Mutating a minibinder against a Bacteroidota NlpC/P60 domain-containing protein

The target is an NlpC/P60 domain-containing protein from Bacteroidota.

Target sequence: MGIEYSAPLQFKYAILLDMPVETINDGKLLELIESWYGTKYKYGGETRQGVDCSGFSKAFMSSYYNITLTRNSADQYKQCSTKVKKKKLKQGDLVFFKTRGSKGGITHVGVYLCNNKFVHAATSSGVMISDLDEDYYKTRFYGAGRVK

Starting binder: QIIRLRHFLVIKAKLKPKRINDNEVRVLLLFKDRDHGDGTTEKETYVIMSISRLDPFQEFIREVTEQ

A model of the two together, with the target as the first chain:
Amino acid sequence: MGIEYSAPLQFKYAILLDMPVETINDGKLLELIESWYGTKYKYGGETRQGVDCSGFSKAFMSSYYNITLTRNSADQYKQCSTKVKKKKLKQGDLVFFKTRGSKGGITHVGVYLCNNKFVHAATSSGVMISDLDEDYYKTRFYGAGRVK
Amino acid sequence: QIIRLRHFLVIKAKLKPKRINDNEVRVLLLFKDRDHGDGTTEKETYVIMSISRLDPFQEFIREVTEQ
């Protein structure tokens, strides 16, 4: 039933995840995301002082799901036992992007949450929640996968 | 414990609550959490909550918009 964490946190994530306030009830998830939110991007980083995209997904998946990911985003894609179509995404699925123009290959990764929202370490903004339907991410979407 | 939510910015808020049934309200929020310099990234977000949460929610929005 009830959530025993601050109402401001619940309100923030109801807005960010596009969900009714009362359905925001996973305190462990919210506290984990909030502890990272706004952490600046740092190539090769793995900590709250600075983190890159695959470092963040690795930390998140270890902390929330007790799943150990490999270090780089392309290998994380290969680690996914199931490839997932965009319309079948569920919380905890990894979403992958190619962000370097016409160059092939995966260069970015995030963790899917709900309602097309995913959490990731963005190069310009640090750890944040973004939307797969936003043009930037929509046009750069490479694929998605599930680790068991 | 009061959590500072500095990395979550509501640059422009326009709260229009509308009761949708006996127990719930829908709050329309114009929300702009990043500025890419194009000025077109403002988004309408609808947040549904029980009526008793409305006043605390409005207070929350004031705190994250004007601080």
């Amino acid at each position: 039933m009830g959530i025993e964490y601050s109402a401001p946190l619940q309100f923030k994530y109801a807005i960010l995840l596009d969900m009714p306030v009362e359905t925001i009830n996973d305190g462990k998830l919210l506290e984990l995301i909030e502890s990272w939110y706004g952490t600046k991007y740092k190539y090769g980083g793995e900590t709250r002082q600075g983190v890159d995209c695959s470092g963040f997904s690795k930390a998140f998946m270890s902390s929330y799901y007790n799943i150990t990911l490999t270090r780089n985003s392309a290998d994380q894609y290969k680690q996914c036992s199931t490839k997932v179509k965009k319309k079948k995404l569920k919380q905890g699925d990894l979403v992958f992007f190619k962000t370097r123009g016409s160059k092939g290959g995966i260069t970015h990764v995030g963790v899917y949450l709900c309602n097309n929202k995913f959490v990731h370490a963005a190069t310009s903004s640090g750890v944040m929640i973004s939307d797969l339907d936003e043009d930037y991410y929509k046009t750069r979407f490479y694929g998605a996968g599930r680790v068991k | 414990q009061i959590i500072r939510l500095r990395h979550f910015l509501v640059i422009k808020a326009k709260l229009k609550p509308k009761r949708i049934n006996d127990n719930e309200v829908r709050v329309l929020l114009l929300f702009k959490d990043r500025d890419h310099g194009d000025g077109t990234t403002e988004k309408e977000t609808y947040v549904i909550m029980s009526i008793s949460r409305l006043d605390p929610f409005q207070e929350f929005i004031r705190e994250v918009t004007e601080q």

All structures and binding effects here are model predictions, and none should be taken as an experimental result.

The first mutant, F8W/D33V/F57W, is expected to hurt badly. The model can no longer place the binder with confidence. In the starting design, binder F8 rests against target K12, I15 and L16, binder F57 covers target F11 and I15, and binder D33 has no stable partner. Two tryptophans may be too bulky for this patch, but the mutations cannot be judged separately.

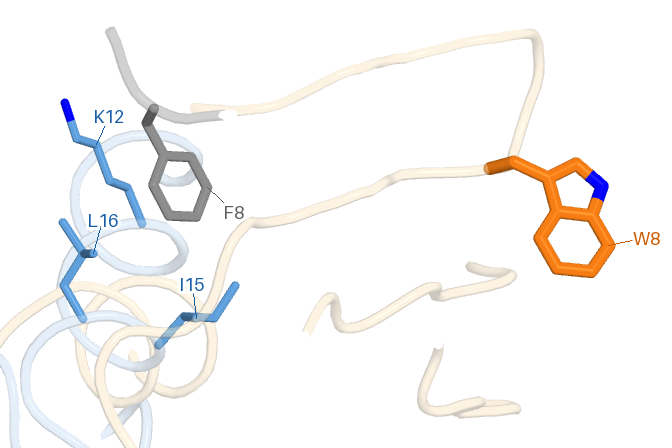
F8W overlaid on the earlier pose near target K12, I15 and L16, with the old side chain gray, the new one orange and target residues blue. Throughout, dashed lines are the polar contacts of just the one model drawn; some don't hold up in repeat predictions, and the text doesn't count them.

With L5N/R53V/F57V, binding is far less likely, by the model, and no reliable pose emerges. Binder L5 normally touches target P8 and K12, while R53 hydrogen-bonds to target Q10 and leans on F11. Asparagine is more polar than leucine, and the valines are shorter than what they replace, so the hydrophobic face probably loses much of its cover.

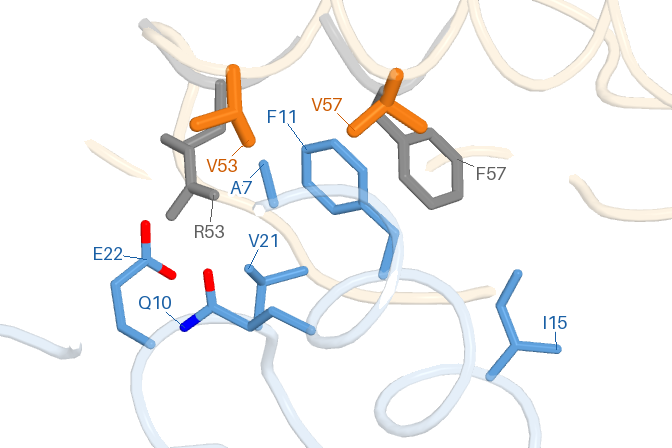
R53V and F57V overlaid on the earlier pose near target Q10, F11 and I15.

F31M/M49F makes the modelled interaction much weaker. Binder position 31 still touches target I15 and position 49 still touches target V21, but the binder shifts and its R53 loses the hydrogen bond to target Q10. Hydrophobic character alone seems insufficient here, and shape probably matters too.

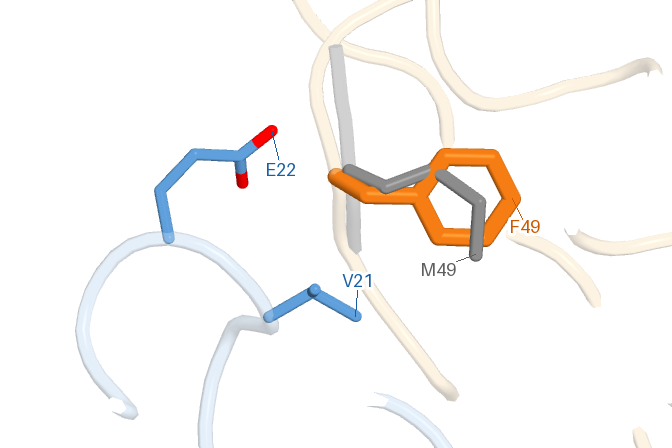
M49F beside target V21 and E22.

Q1R/R34F/F57Y is predicted to diminish binding sharply. The docking becomes uncertain. Binder Q1 had no lasting contact and R34 only grazed target S125 and M128, which makes F57Y the natural suspect, since its hydroxyl could be hard to accommodate near target F11 and I15.

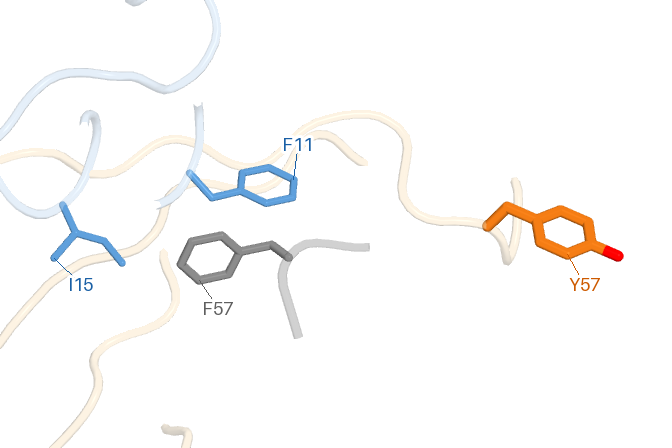
F57Y overlaid on the earlier pose near target F11 and I15.

For I48L/F57Y, the modelled interaction also gets much weaker. No trustworthy pose is found. Binder I48 lies against target P20 and forms a backbone-to-backbone hydrogen bond with V21. Leucine could keep that bond in principle, though it favors strands less than isoleucine does. F57Y is present again, so I48L cannot be blamed on its own.

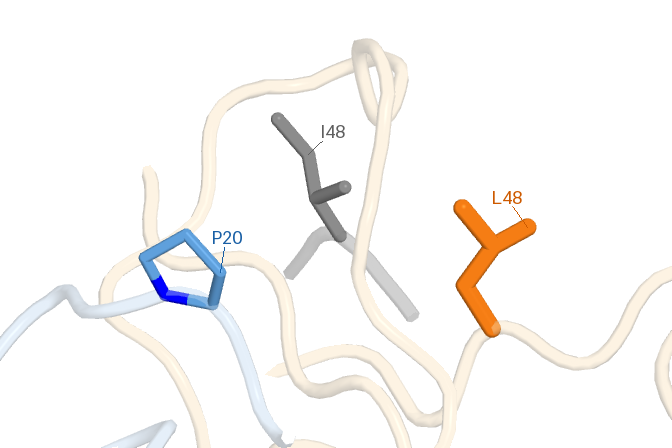
I48L overlaid on the earlier pose near target P20.

F57L/F60Y/I61L is expected to hurt a great deal. The model cannot settle on a placement. All three sites lie in the binder's helix, where F57 and F60 share target F11, F60 also reaches P8 and K12, and I61 brushes I15. Removing one ring and making the other more polar plausibly spoils the fit.

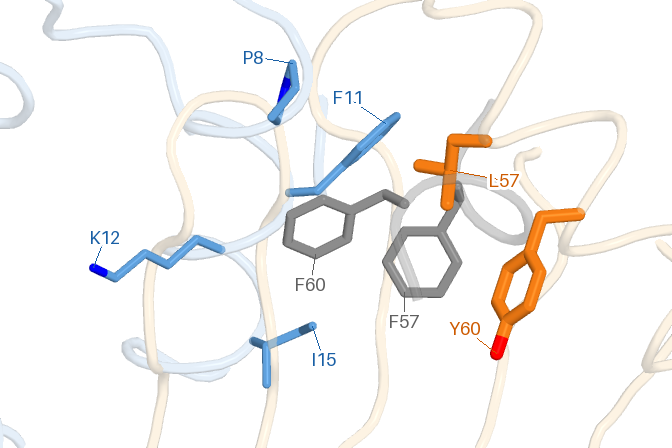
F60Y and F57L overlaid on the earlier pose near target P8, F11, K12 and I15.

F8I/R34Q/R53Y is less likely to bind, by the model. Binder I8 loses the phenylalanine's contacts, Q34 finds no partner, and H7 leaves target Y37 and G38. Binder Y53 lies against target F11, V21 and E22 but gives up the hydrogen bond to Q10. A new salt bridge from binder K43 to target E134 apparently does not make up the difference.

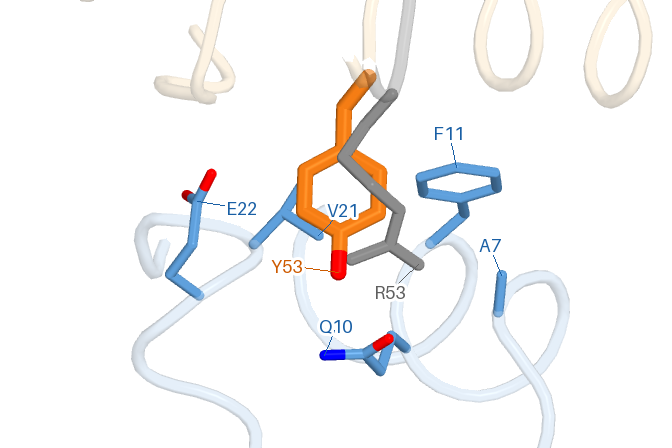
R53Y among target Q10, F11, V21 and E22.

S50P/P56R is predicted to diminish binding severely. The pose is no longer dependable. Binder S50 hydrogen-bonds to target E22 through both backbone and side chain, and proline has neither an amide hydrogen nor a hydroxyl to offer. P56R also puts a long, positive side chain where proline met target F11. Either could be responsible.

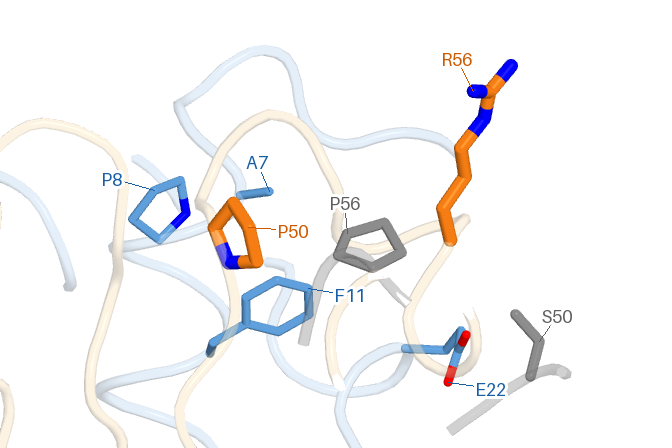
P56R and S50P overlaid on the earlier pose near target A7, P8, F11 and E22.

F8G/S50L/P56E leaves predicted binding about the same. Binder position 8 loses its contacts, L50 trades hydrogen bonds for packing against target E22, and E56 stays on target F11. Meanwhile binder I3 reaches target K12, R6 reaches L16, and R53 forms a salt bridge with E22. These gains may offset the losses, so neither F8 nor S50 looks indispensable. The starting binder remains the working design.

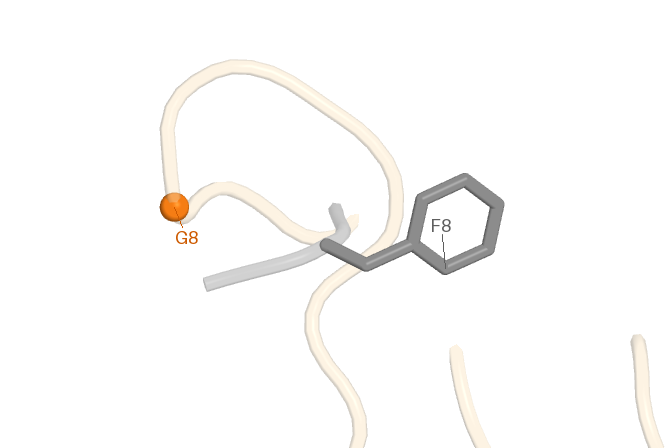
F8G, with the old binder overlaid on the new pose and no target residue close enough to draw.

R34K/K43L is expected to make little difference. Binder position 34 loses only a glancing touch on target S125 and M128, and position 43 has no regular contact either way. Binder F8 slips off target K12 at no evident cost. Neither mutation is kept.

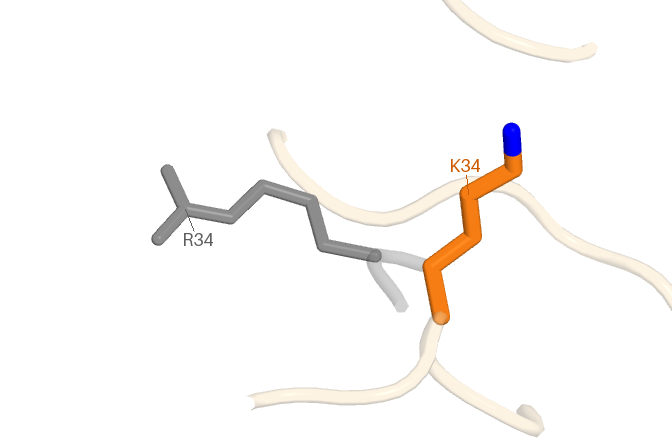
R34K, with the old binder overlaid on the new pose and no target residue close enough to draw.

T45R/I48V/P56E is predicted to boost binding. Binder T45 only skimmed target I15 and D18, whereas the longer arginine lies along D18, forms a salt bridge with it and hydrogen-bonds to the I15 backbone, despite the positive target K117 nearby. Binder V48 keeps the contacts with target P20 and V21, and E56 stays on F11. Elsewhere, binder R34 engages target S125 and R53 pairs with E22. R45 is the most visible explanation, though it is not tested alone. This mutant becomes the working design.

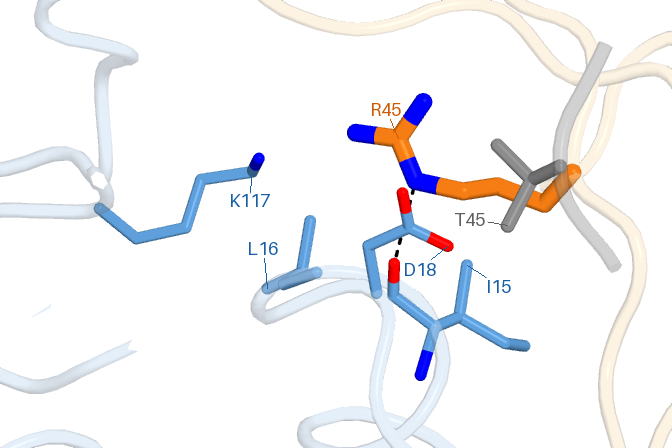
T45R among target I15, L16, D18 and K117.

With R6E/D33P/D35N, the modelled interaction gets far weaker. In the working design, binder R6 hydrogen-bonds to target K12 and E34 and lies against E34 and Y37. Glutamate only brushes target G38, perhaps repelled by the acidic E34. Binder P33 loses target L16, and the backbone hydrogen bond from position 35 moves from target S125 to S124. The whole binder shifts, and its L5, H7 and F8 each lose packing, which new contacts from its I3 and D38 do not seem to repay.

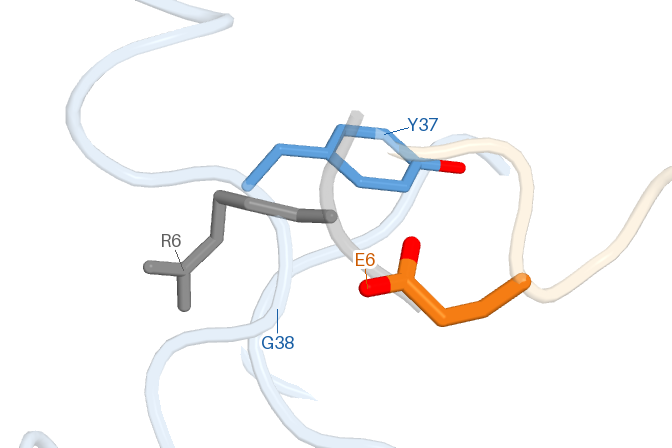
R6E near target Y37 and G38, with the old binder overlaid on the new pose.

M49I/S50A/I61E is much less likely to bind, by the model. Binder I49 hardly reaches target V21, A50 touches target E22 without the backbone hydrogen bond, and E61 loses a light contact with target I15. Since leucine at 50 was tolerated earlier, the looser fit at 49 or the new charge near the hydrophobic patch seems the likelier cause.

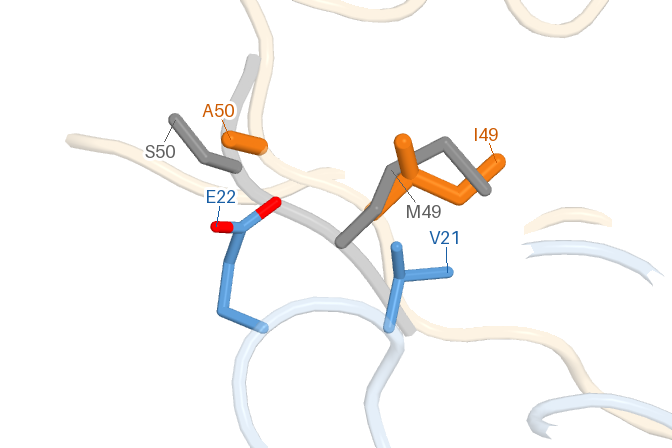
M49I and S50A beside target V21 and E22.

V48F/M49F/F57S is expected to hurt heavily. No convincing pose remains. Two rings now occupy the binder strand that runs along target P20 and V21, while serine is too small and polar to cover target F11 and I15. Both M49F and changes at 57 have appeared in other poorly predicted mutants.

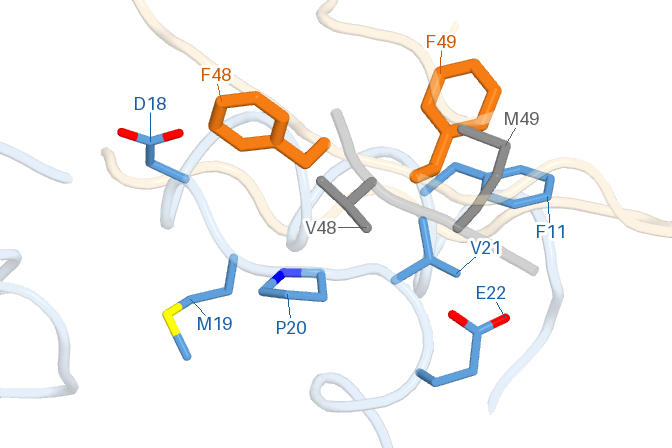
V48F and M49F overlaid on the earlier pose near target P20, V21 and E22.

D38G/I51L makes the modelled interaction stronger. Binder D38 had no steady partner, but glycine there forms a backbone hydrogen bond with target S125, possibly because it lets the chain bend closer. Position 51 stays off the target, though leucine may suit the binder's helix better. Binder R45 gains packing on target I15, while R34 loses its packing on S125 and R53 its salt bridge with E22. Both mutations join the working design.

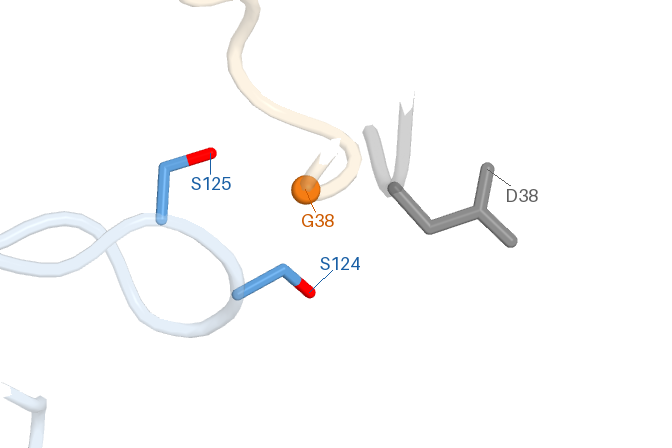
D38G beside target S124 and S125.

D22E/D55P has no clear effect on predicted binding. Neither binder position makes a lasting contact before or after, and the only loss is the packing of binder R45 on target I15. The working design stays as it is.

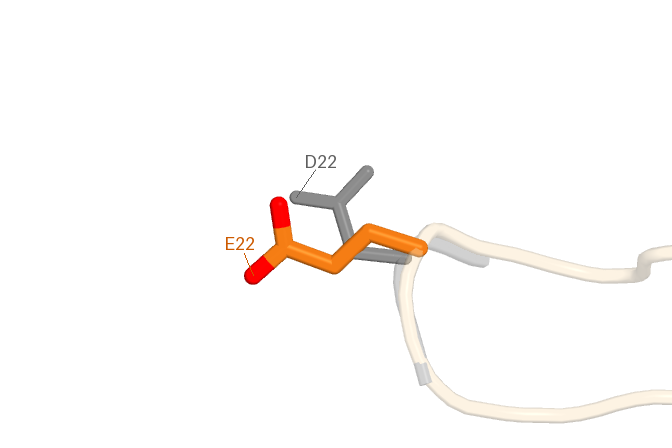
D22E, with no target residue close enough to draw.

I3S/R6N/R34E is predicted to diminish binding. Position 3 has no steady contact either way. Binder N6 keeps a backbone hydrogen bond to target K12 but loses E34 and Y37. The glutamate at binder position 34 holds target S125 but gives up Y37 and M128. Binder G38 and R45 also lose their S125 bond and I15 packing, respectively. Both arginines had been lying on target Y37, and the shorter replacements probably cannot reach it.

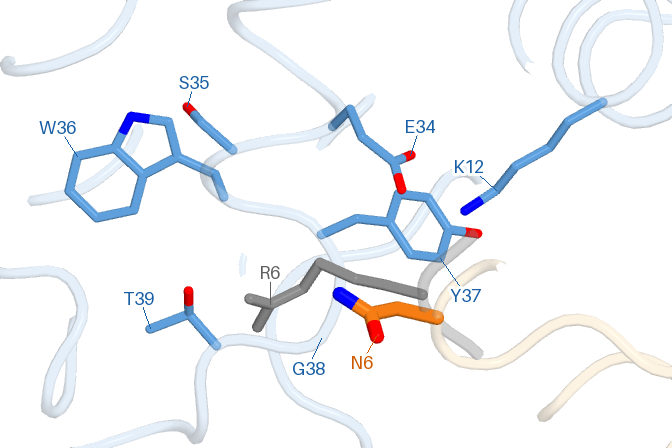
R6N near target K12, E34, Y37 and G38.

For L29I/H36E, the modelled interaction weakens. Binder I29 makes only slight contact with target I15, where leucine sat firmly. Binder H36 rested on target Y136 and Y137. Glutamate keeps Y137 and hydrogen-bonds to S130, but loses Y136 and sits near the like charge of target E134. Poorer packing and repulsion may both contribute.

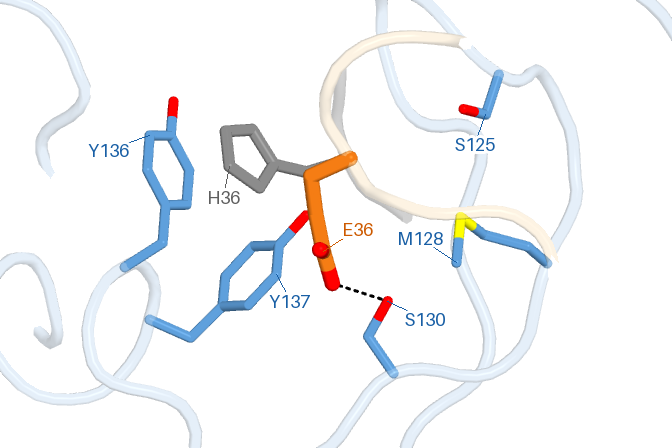
H36E near target S130, Y136 and Y137.

F8V/F57S is far less likely to bind, by the model. The binder again has no well-defined placement. Both phenylalanines normally touch target I15, but an earlier mutant tolerated glycine at 8, so losing the ring at 57 is the likelier cause.

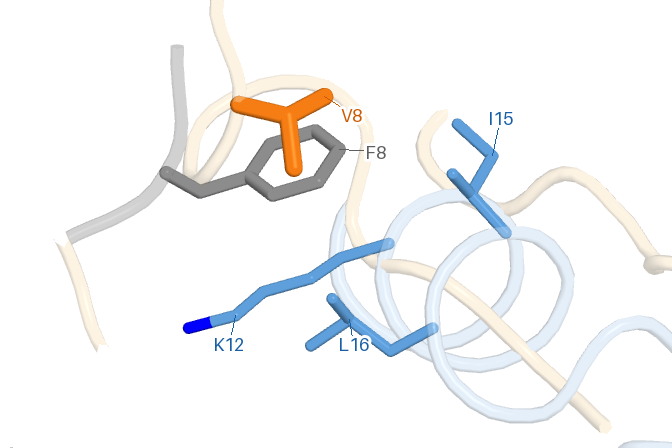
F8V overlaid on the earlier pose near target K12, I15 and L16.

The best design overall carries D38G/T45R/I48V/I51L/P56E. It is predicted to bind better than the starting binder, with a confidently modelled interface.

Final binder: QIIRLRHFLVIKAKLKPKRINDNEVRVLLLFKDRDHGGGTTEKERYVVMSLSRLDEFQEFIREVTEQ

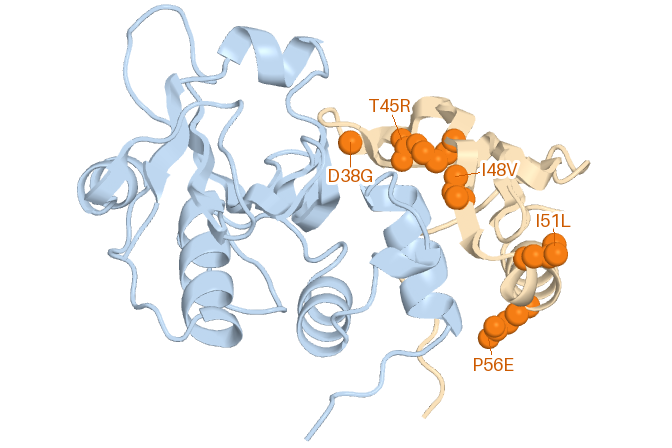
The final complex, with the target pale blue, the binder pale orange and the side chains that differ from the start as orange spheres.

The predictions favor close hydrophobic cover over target P8, F11, K12 and I15, supplied by binder L5, F8, L29, F31, F57 and F60. Phenylalanine at 57 looks especially important, since every mutant replacing it loses a reliable pose, although it is never changed alone. Position 8 is more forgiving. Along target P20 and V21, the model favors valine or isoleucine at binder position 48 and methionine at 49.

Around this core, the predictions favor arginine at binder position 45 for target D18, at 53 for Q10 and F11, and at 6 and 34 for Y37. They also favor histidine at 36 against target Y136 and Y137, and glycine at 38 beside S125. The changes to avoid, all inferred from combined mutations, are replacing F57, putting rings at 48 or 49 or proline at 50, and placing acidic side chains near target E34 or E134.